# Designing a helical minibinder against Mini-circle protein

The site on Mini-circle protein posed a problem of mixed chemistry: how to cover hydrophobic side chains on a largely helical surface while accommodating the charged and polar groups among them. Burying a leucine is usually favorable, but burying the glutamate beside it without a partner is costly.

The target sequence: MNSSVPGQRVLVQLLLEKFDQLVDTVHGIPDELVNFTLPAQASNSPVQILVHCCGMMRRWSSTVNLGVAVPRDRDAEFSAQMEKQDALKLADATRTAFIADLSHTRMHQPPAATLPGRESEYWMGTCEGVLLHVFEELCQHLGHLEITRDVLGLRAS

The 92-residue starting binder: GREELERELKRVLEAMYRRIYAQTKNELFRRVMEEYYREAFAPGQPVDLRAAQKLRAVVILASQELGIYDPDDPEKHEVFRLIFELLADEKQ

Predicted structure:
């Protein structure tokens, strides 16, 4: 976070703010609804969306950008059922680890590793590009979470 | 400047929205898209970037539900780029 390069500081700020917006949205959903899955296709519960974001962030920030493997079970993310407070505790741990990953990240350098099938993505050229992809995914997942909240009749104020 | 970016964001996101909305039969998606569009581009107001992000997200979700989602859609990429530039500008 204490990067002397203003553009890198801005990207880090936006990443953390977007993740925090997602976490705050889950926090605002009543405990009895955070594991509710709509019957529509492509629906995931608020907890599932948050748990997936945590796994996704660390896959890109650590496994890919730093080459330091983080265990991940993607199927478990989309079947997660957790008490709200346990999901929020996971999110807090993820945030801390993500910040540590960012402190070791050389933004203009290529990622240390790639993922099969993603090698030709236009954003894979630098660690910064990978993090911009993470930002895009956080935006999409937050939108998905907010739509889910709105369908449940829970408006933000 | 910023006004140019906002005009371009509205132009591209509105085109994306109109194309998917015209094909959307699901009443919930239609209502949410209309609501987020009005929120993002309220007359006489600056673009609401949070609402624009929500609109982009629901348009993408609707396209997936319709089975016409294109992950390489140039409008999708351009809308994201414009939103990011506007958000980054706010941090300057």
């Amino acid at each position: 976070m204490n990067s002397s390069v203003p553009g890198q500081r801005v990207l880090v700020q936006l990443l953390l703010e977007k993740f925090d917006q997602l976490v705050d949205t889950v926090h605002g959903i009543p405990d009895e609804l955070v594991n509710f899955t709509l019957p529509a296709q492509a629906s995931n519960s608020p907890v599932q969306i948050l748990v997936h974001c945590c796994g996704m962030m660390r896959r890109w920030s650590s496994t890919v950008n730093l080459g330091v493997a983080v265990p991940r079970d993607r199927d478990a993310e989309f079947s997660a059922q957790m008490e709200k407070q346990d999901a929020l505790k996971l999110a807090d741990a993820t945030r801390t680890a993500f910040i540590a990953d960012l402190s070791h990240t050389r933004m203009h350098q290529p990622p240390a590793a790639t993922l099969p099938g993603r090698e030709s993505e236009y954003w894979m050229g630098t660690c910064e590009g990978v993090l911009l992809h993470v930002f895009e995914e956080l935006c999409q997942h937050l939108g998905h979470l907010e739509i889910t909240r709105d369908v449940l009749g829970l408006r933000a104020s | 400047g910023r006004e140019e970016l906002e005009r371009e964001l509205k132009r591209v996101l509105e085109a994306m929205y109109r194309r998917i909305y015209a094909q959307t039969k699901n009443e919930l998606f239609r209502r949410v898209m209309e609501e987020y569009y009005r929120e993002a581009f309220a007359p006489g107001q600056p673009v609401d970037l949070r609402a624009a992000q929500k609109l982009r997200a629901v348009v993408i979700l609707a396209s997936q539900e319709l089975g016409i989602y294109d992950p390489d859609d140039p409008e999708k990429h351009e809308v994201f780029r414009l939103i990011f530039e506007l958000l980054a500008d706010e941090k300057q």

All structures here were computer models, and their effects on binding were predicted rather than measured. Binder helices 2, 3 and 4 formed the interface, and each step modified the running best, initially the starting design.

## The aromatic contacts and their polar surroundings

Step 1, F80R, scored far below the starting design. Binder Phe80 in helix 4 had rested on target Leu132, Phe135 and Glu136. Arginine gave no reliable binding pose, suggesting that a possible charge pair with Glu136 could not replace the ring's hydrophobic packing.

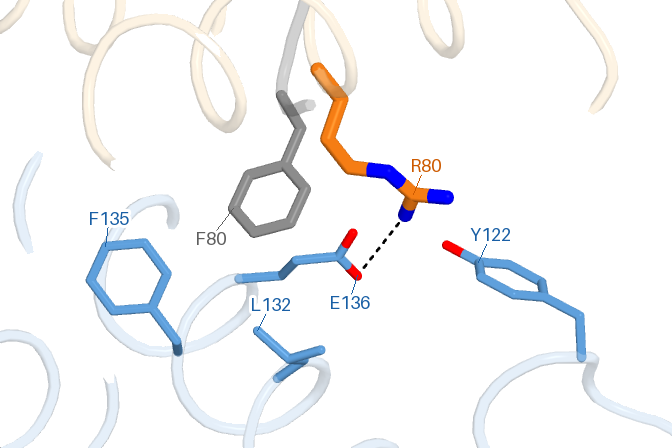
F80R near target Leu132, Phe135 and Glu136, with the old side chain gray, the new one orange and target residues blue, as in all close-ups. The close-ups each come from a single predicted structure, whose polar contacts are dashed; only those that persist from model to model count as bonds in the text.

In step 2, V32A+R50E+K76E was predicted to weaken binding greatly. Binder Glu50 in helix 3 gained a salt bridge to target Lys18 and a hydrogen bond to Gln21. However, Ala32 lost valine's light touch on target Ile147, and reversing the charge at 76 removed the salt bridge to target Glu136. The losses may have outweighed the gains.

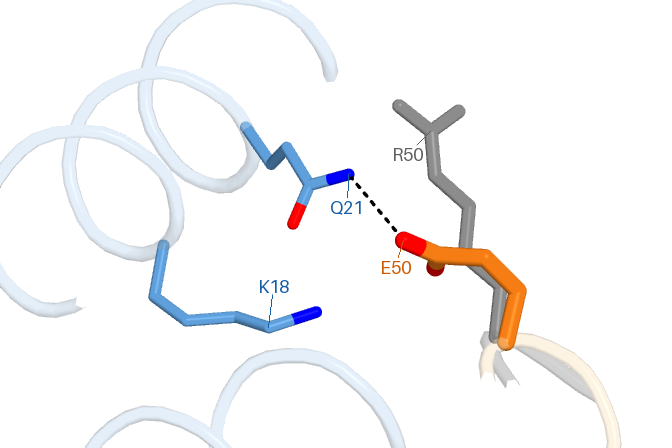
R50E beside target Lys18 and Gln21.

Step 3, Y36H, also scored far below the start. Binder Tyr36 in helix 2 had both covered target Ile147 and hydrogen-bonded to Asp150. Histidine held neither contact, probably because it is shorter and more polar.

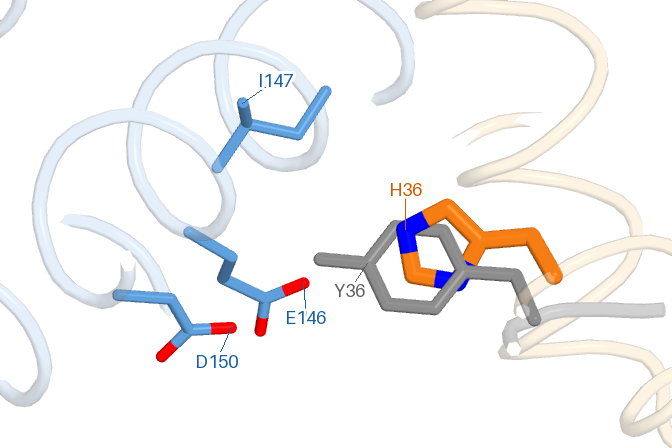
Y36H near target Glu146, Ile147 and Asp150.

With L61A+F80L+F84Y, step 4 brought a large predicted weakening and no dependable pose. Binder Leu61 had lain against target His144, and Phe84 against Leu11, Leu14, Leu132 and Phe135. Shrinking residues 61 and 80 while adding a hydroxyl at 84 plausibly spoiled the packing, but no single cause was isolated.

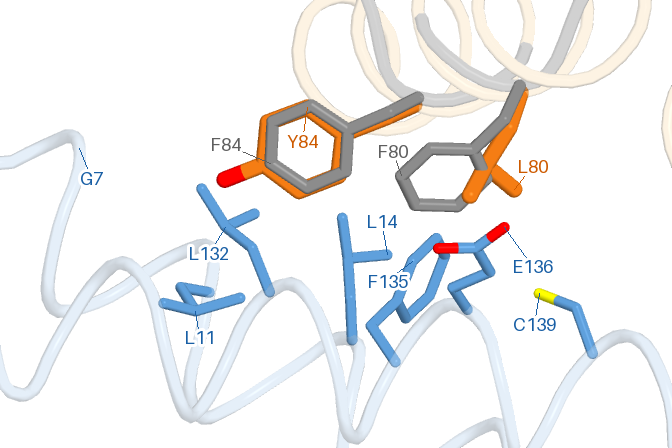
F80L and F84Y near target Leu11, Leu14, Leu132 and Phe135.

Step 5, Y36F+F84Y+L87T, scored far lower too, again without a trustworthy pose. It removed the binder hydroxyl that had bonded to target Asp150, added one facing the leucines, and put a small polar residue where binder Leu87 had met target Leu14 and Phe135. Any of these could have hurt.

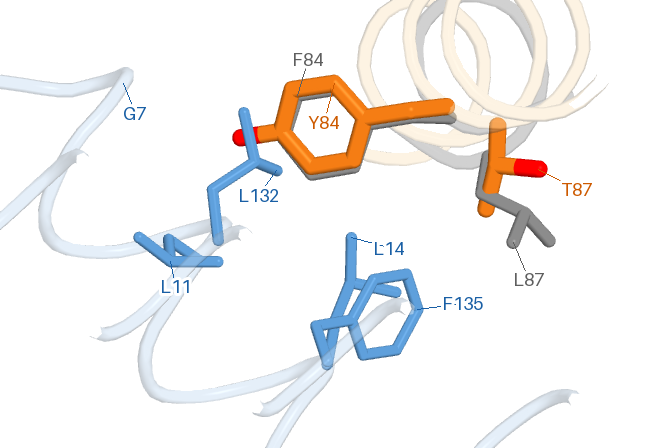
F84Y and L87T near target Leu11, Leu14 and Phe135.

L87F, in step 6, scored above the start and became the running best. The new binder ring kept leucine's contacts with target Leu14 and Phe135, and binder Gln53 now packed against target Lys18. A broader, aromatic side chain probably covered this hydrophobic patch more fully.

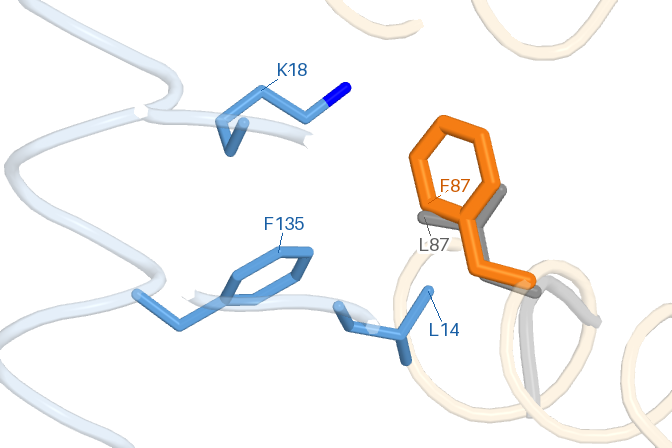
L87F beside target Leu14, Lys18 and Phe135.

## Helix 3 and the surface around target Gly143

Step 7, V58L, was predicted to weaken binding relative to the running best. Both valine and leucine at this binder position touched target Ile147, so the contacts did not explain the drop.

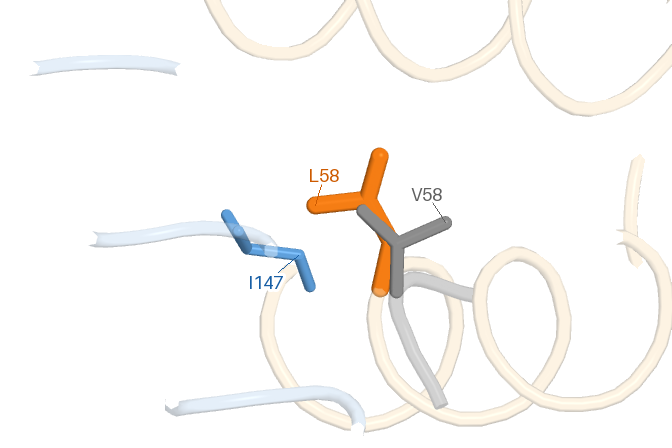
V58L beside target Ile147.

E35K+A57G+E65L scored far below the running best in step 8. Binder Lys35 gave up glutamate's salt bridge to target Arg155, and Leu65 only grazed the target loop at Gln41. Binder Ala57 had fitted against target Gln140 and Gly143; glycine lost that packing, and the backbone hydrogen bond moved from Gln140 to His144. The lost charge pair and glycine's flexibility were both plausible causes.

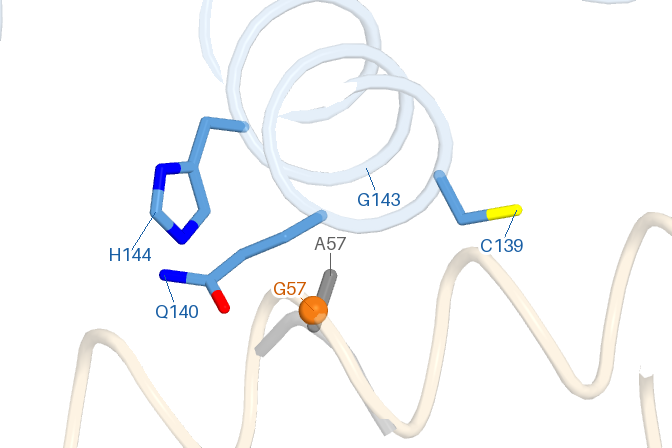
A57G near target Gln140, Gly143 and His144.

Step 9, R56W+V79A+A88V, was predicted to strengthen binding, and all three substitutions were carried forward. Binder Trp56 traded arginine's salt bridge with target Glu136 for packing across Glu136, Cys139 and Gln140, while binder His77 gained a hydrogen bond to Glu136. Val88 sat more firmly on target Val10 than alanine had, and position 79 had no lasting contact either way. Broader coverage with Glu136 still partnered was a reasonable explanation, though the credit belonged to the set.

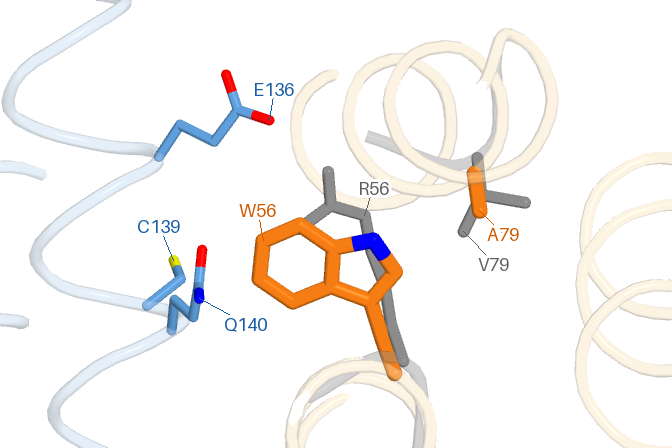
R56W and V79A, with target Glu136, Cys139 and Gln140.

In step 10, A57L scored far below the new running best and yielded no reliable pose. Binder Ala57 faced target Gly143, whose lack of a side chain lets helices approach closely. Leucine was probably too bulky for that gap.

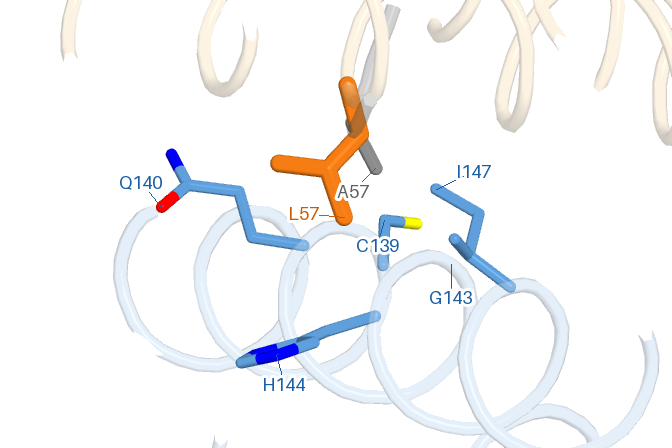
A57L near target Gln140, Gly143 and Ile147.

## The target's leucine patch and His144

Step 11, F84R, scored about level with the running best and was not kept. Binder Arg84 still lay against target Leu132 and Phe135, presumably through its aliphatic stem, but lost Leu11 and Leu14. In this background, the ring's wider coverage appeared dispensable.

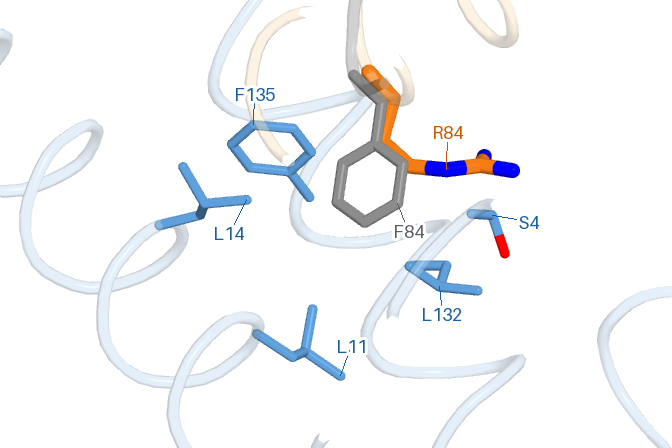
F84R near target Leu11, Leu14, Leu132 and Phe135.

A large predicted weakening followed F29Y+Y36H+F84V in step 12. Binder Tyr29 only brushed target Gln41, whereas phenylalanine had rested on Ala40, and Val84 retained only target Phe135. His36 again lost target Ile147 and Asp150, making it the leading suspect given step 3.

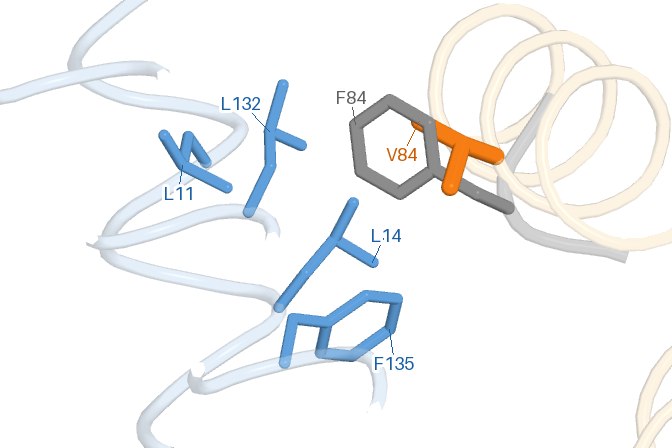
F84V near target Leu11, Leu14, Leu132 and Phe135.

L61V left predicted binding essentially unchanged in step 13, so leucine stayed. Valine at this helix 3 position still reached target His144, suggesting that a shorter hydrophobic side chain sufficed.

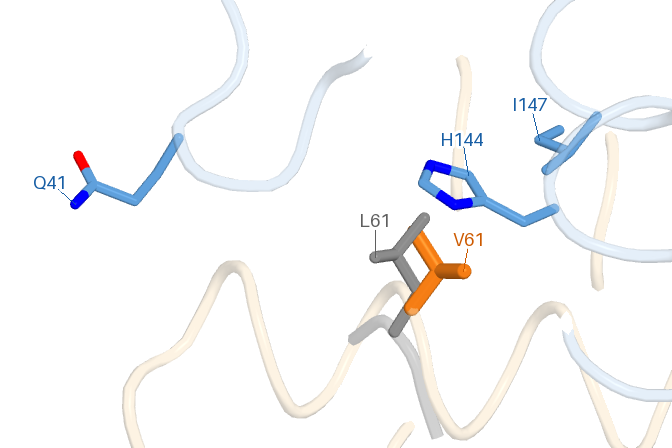
L61V near target Gln41, His144 and Ile147.

## The periphery and the helix contacts beside it

Step 14, V59A, scored about the same and was set aside. Neither side chain at this helix 3 position engaged the target consistently, so there was little at the interface to lose.

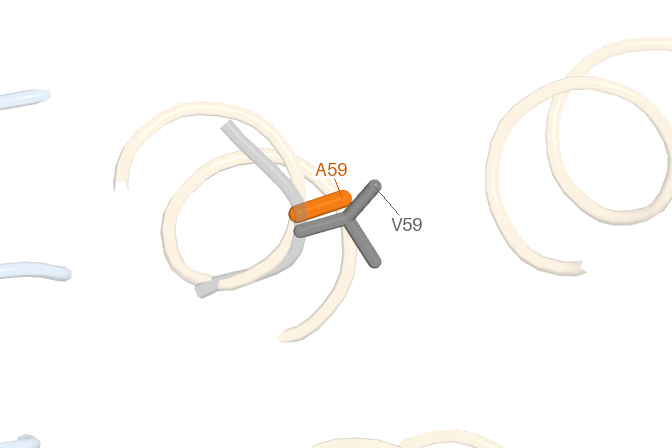
V59A, with no target residue close enough to be drawn.

In step 15, I68V+H77R+F84V roughly tied with the running best without replacing it. Binder loop position 68 remained clear of the target, Arg77 exchanged histidine's hydrogen bond to target Glu136 for packing on Tyr122, and Val84 again kept only target Phe135. This further suggested that valine at 84 was not the main problem in step 12.

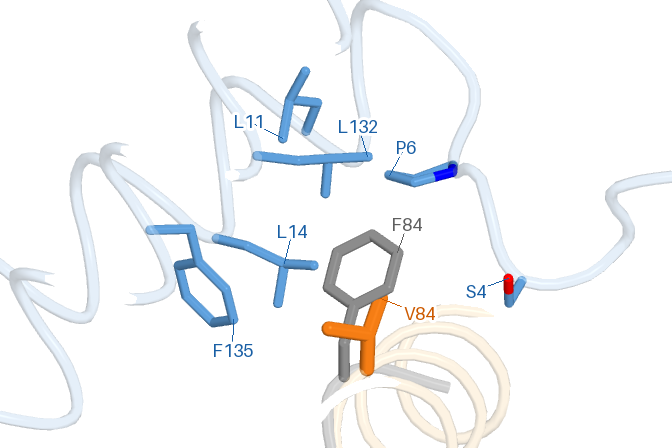
F84V near target Leu11, Leu14, Leu132 and Phe135.

Step 16, L61I+E65A+F80Q, scored below the running best. Binder Ile61 maintained the contact with target His144, and Ala65 lost only a glancing touch on the target loop. Gln80 kept target Glu136 and Cys139 but left Leu132 and Phe135. That lost hydrophobic coverage was the likeliest cause, consistent with step 1.

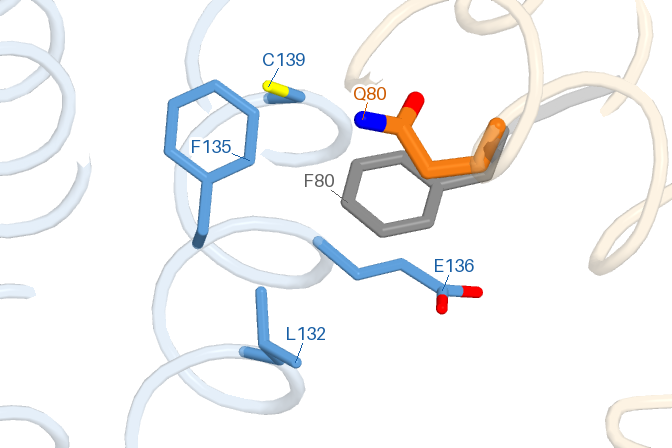
F80Q near target Leu132, Phe135, Glu136 and Cys139.

Step 17 repeated V58L, this time with no appreciable change in predicted binding, and it was not kept. Binder Leu58 packed against target Ile147, while binder Val32 lost that contact and the Ala57 backbone gained a hydrogen bond to target His144. These shifts did not clearly explain the difference from step 7, but leucine offered no advantage in either background.

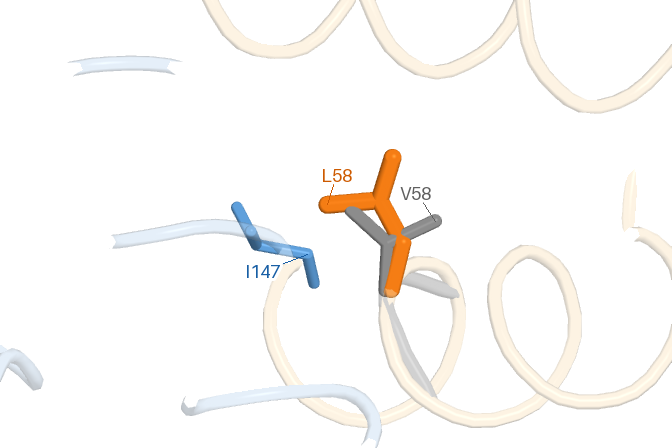
V58L beside target Ile147.

## What the target wants from a binder

The best design overall came from step 9. It carried R56W+V79A+L87F+A88V and scored above the start, with a confidently modelled interface.

Its sequence: GREELERELKRVLEAMYRRIYAQTKNELFRRVMEEYYREAFAPGQPVDLRAAQKLWAVVILASQELGIYDPDDPEKHEAFRLIFELFVDEKQ

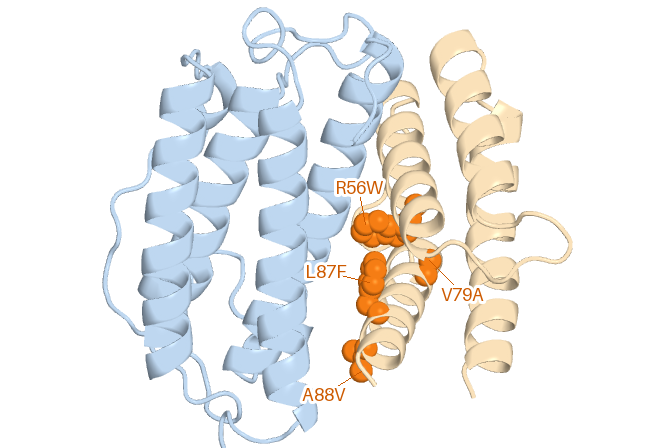
The final complex, with the target pale blue, the binder pale orange and side chains that differ from the start as orange spheres.

On binder helix 4, the predictions favored phenylalanine at 80, over target Leu132 and Phe135, and at 87, over Leu14 and Phe135. Position 84 between them was more permissive, accepting arginine alone and valine in combination.

On helix 3, they favored alanine at 57, opposite target Gly143, valine at 58 against Ile147, and leucine or valine at 61 against His144. Binder Trp56 across target Glu136, Cys139 and Gln140 was supported only as part of a set that included Val88 against target Val10.

On helix 2, they favored Tyr36, which combined a ring for target Ile147 with a hydroxyl for Asp150. The final model also retained salt bridges from binder Lys76 to target Glu136 and from binder Lys91 to target Glu17, though neither was tested alone.

The predictions argued most clearly against arginine at binder position 80, histidine at 36 and leucine at 57. Polar residues at 80 more generally, and charge reversals that break existing salt bridges, also looked risky, although that evidence came largely from combined substitutions.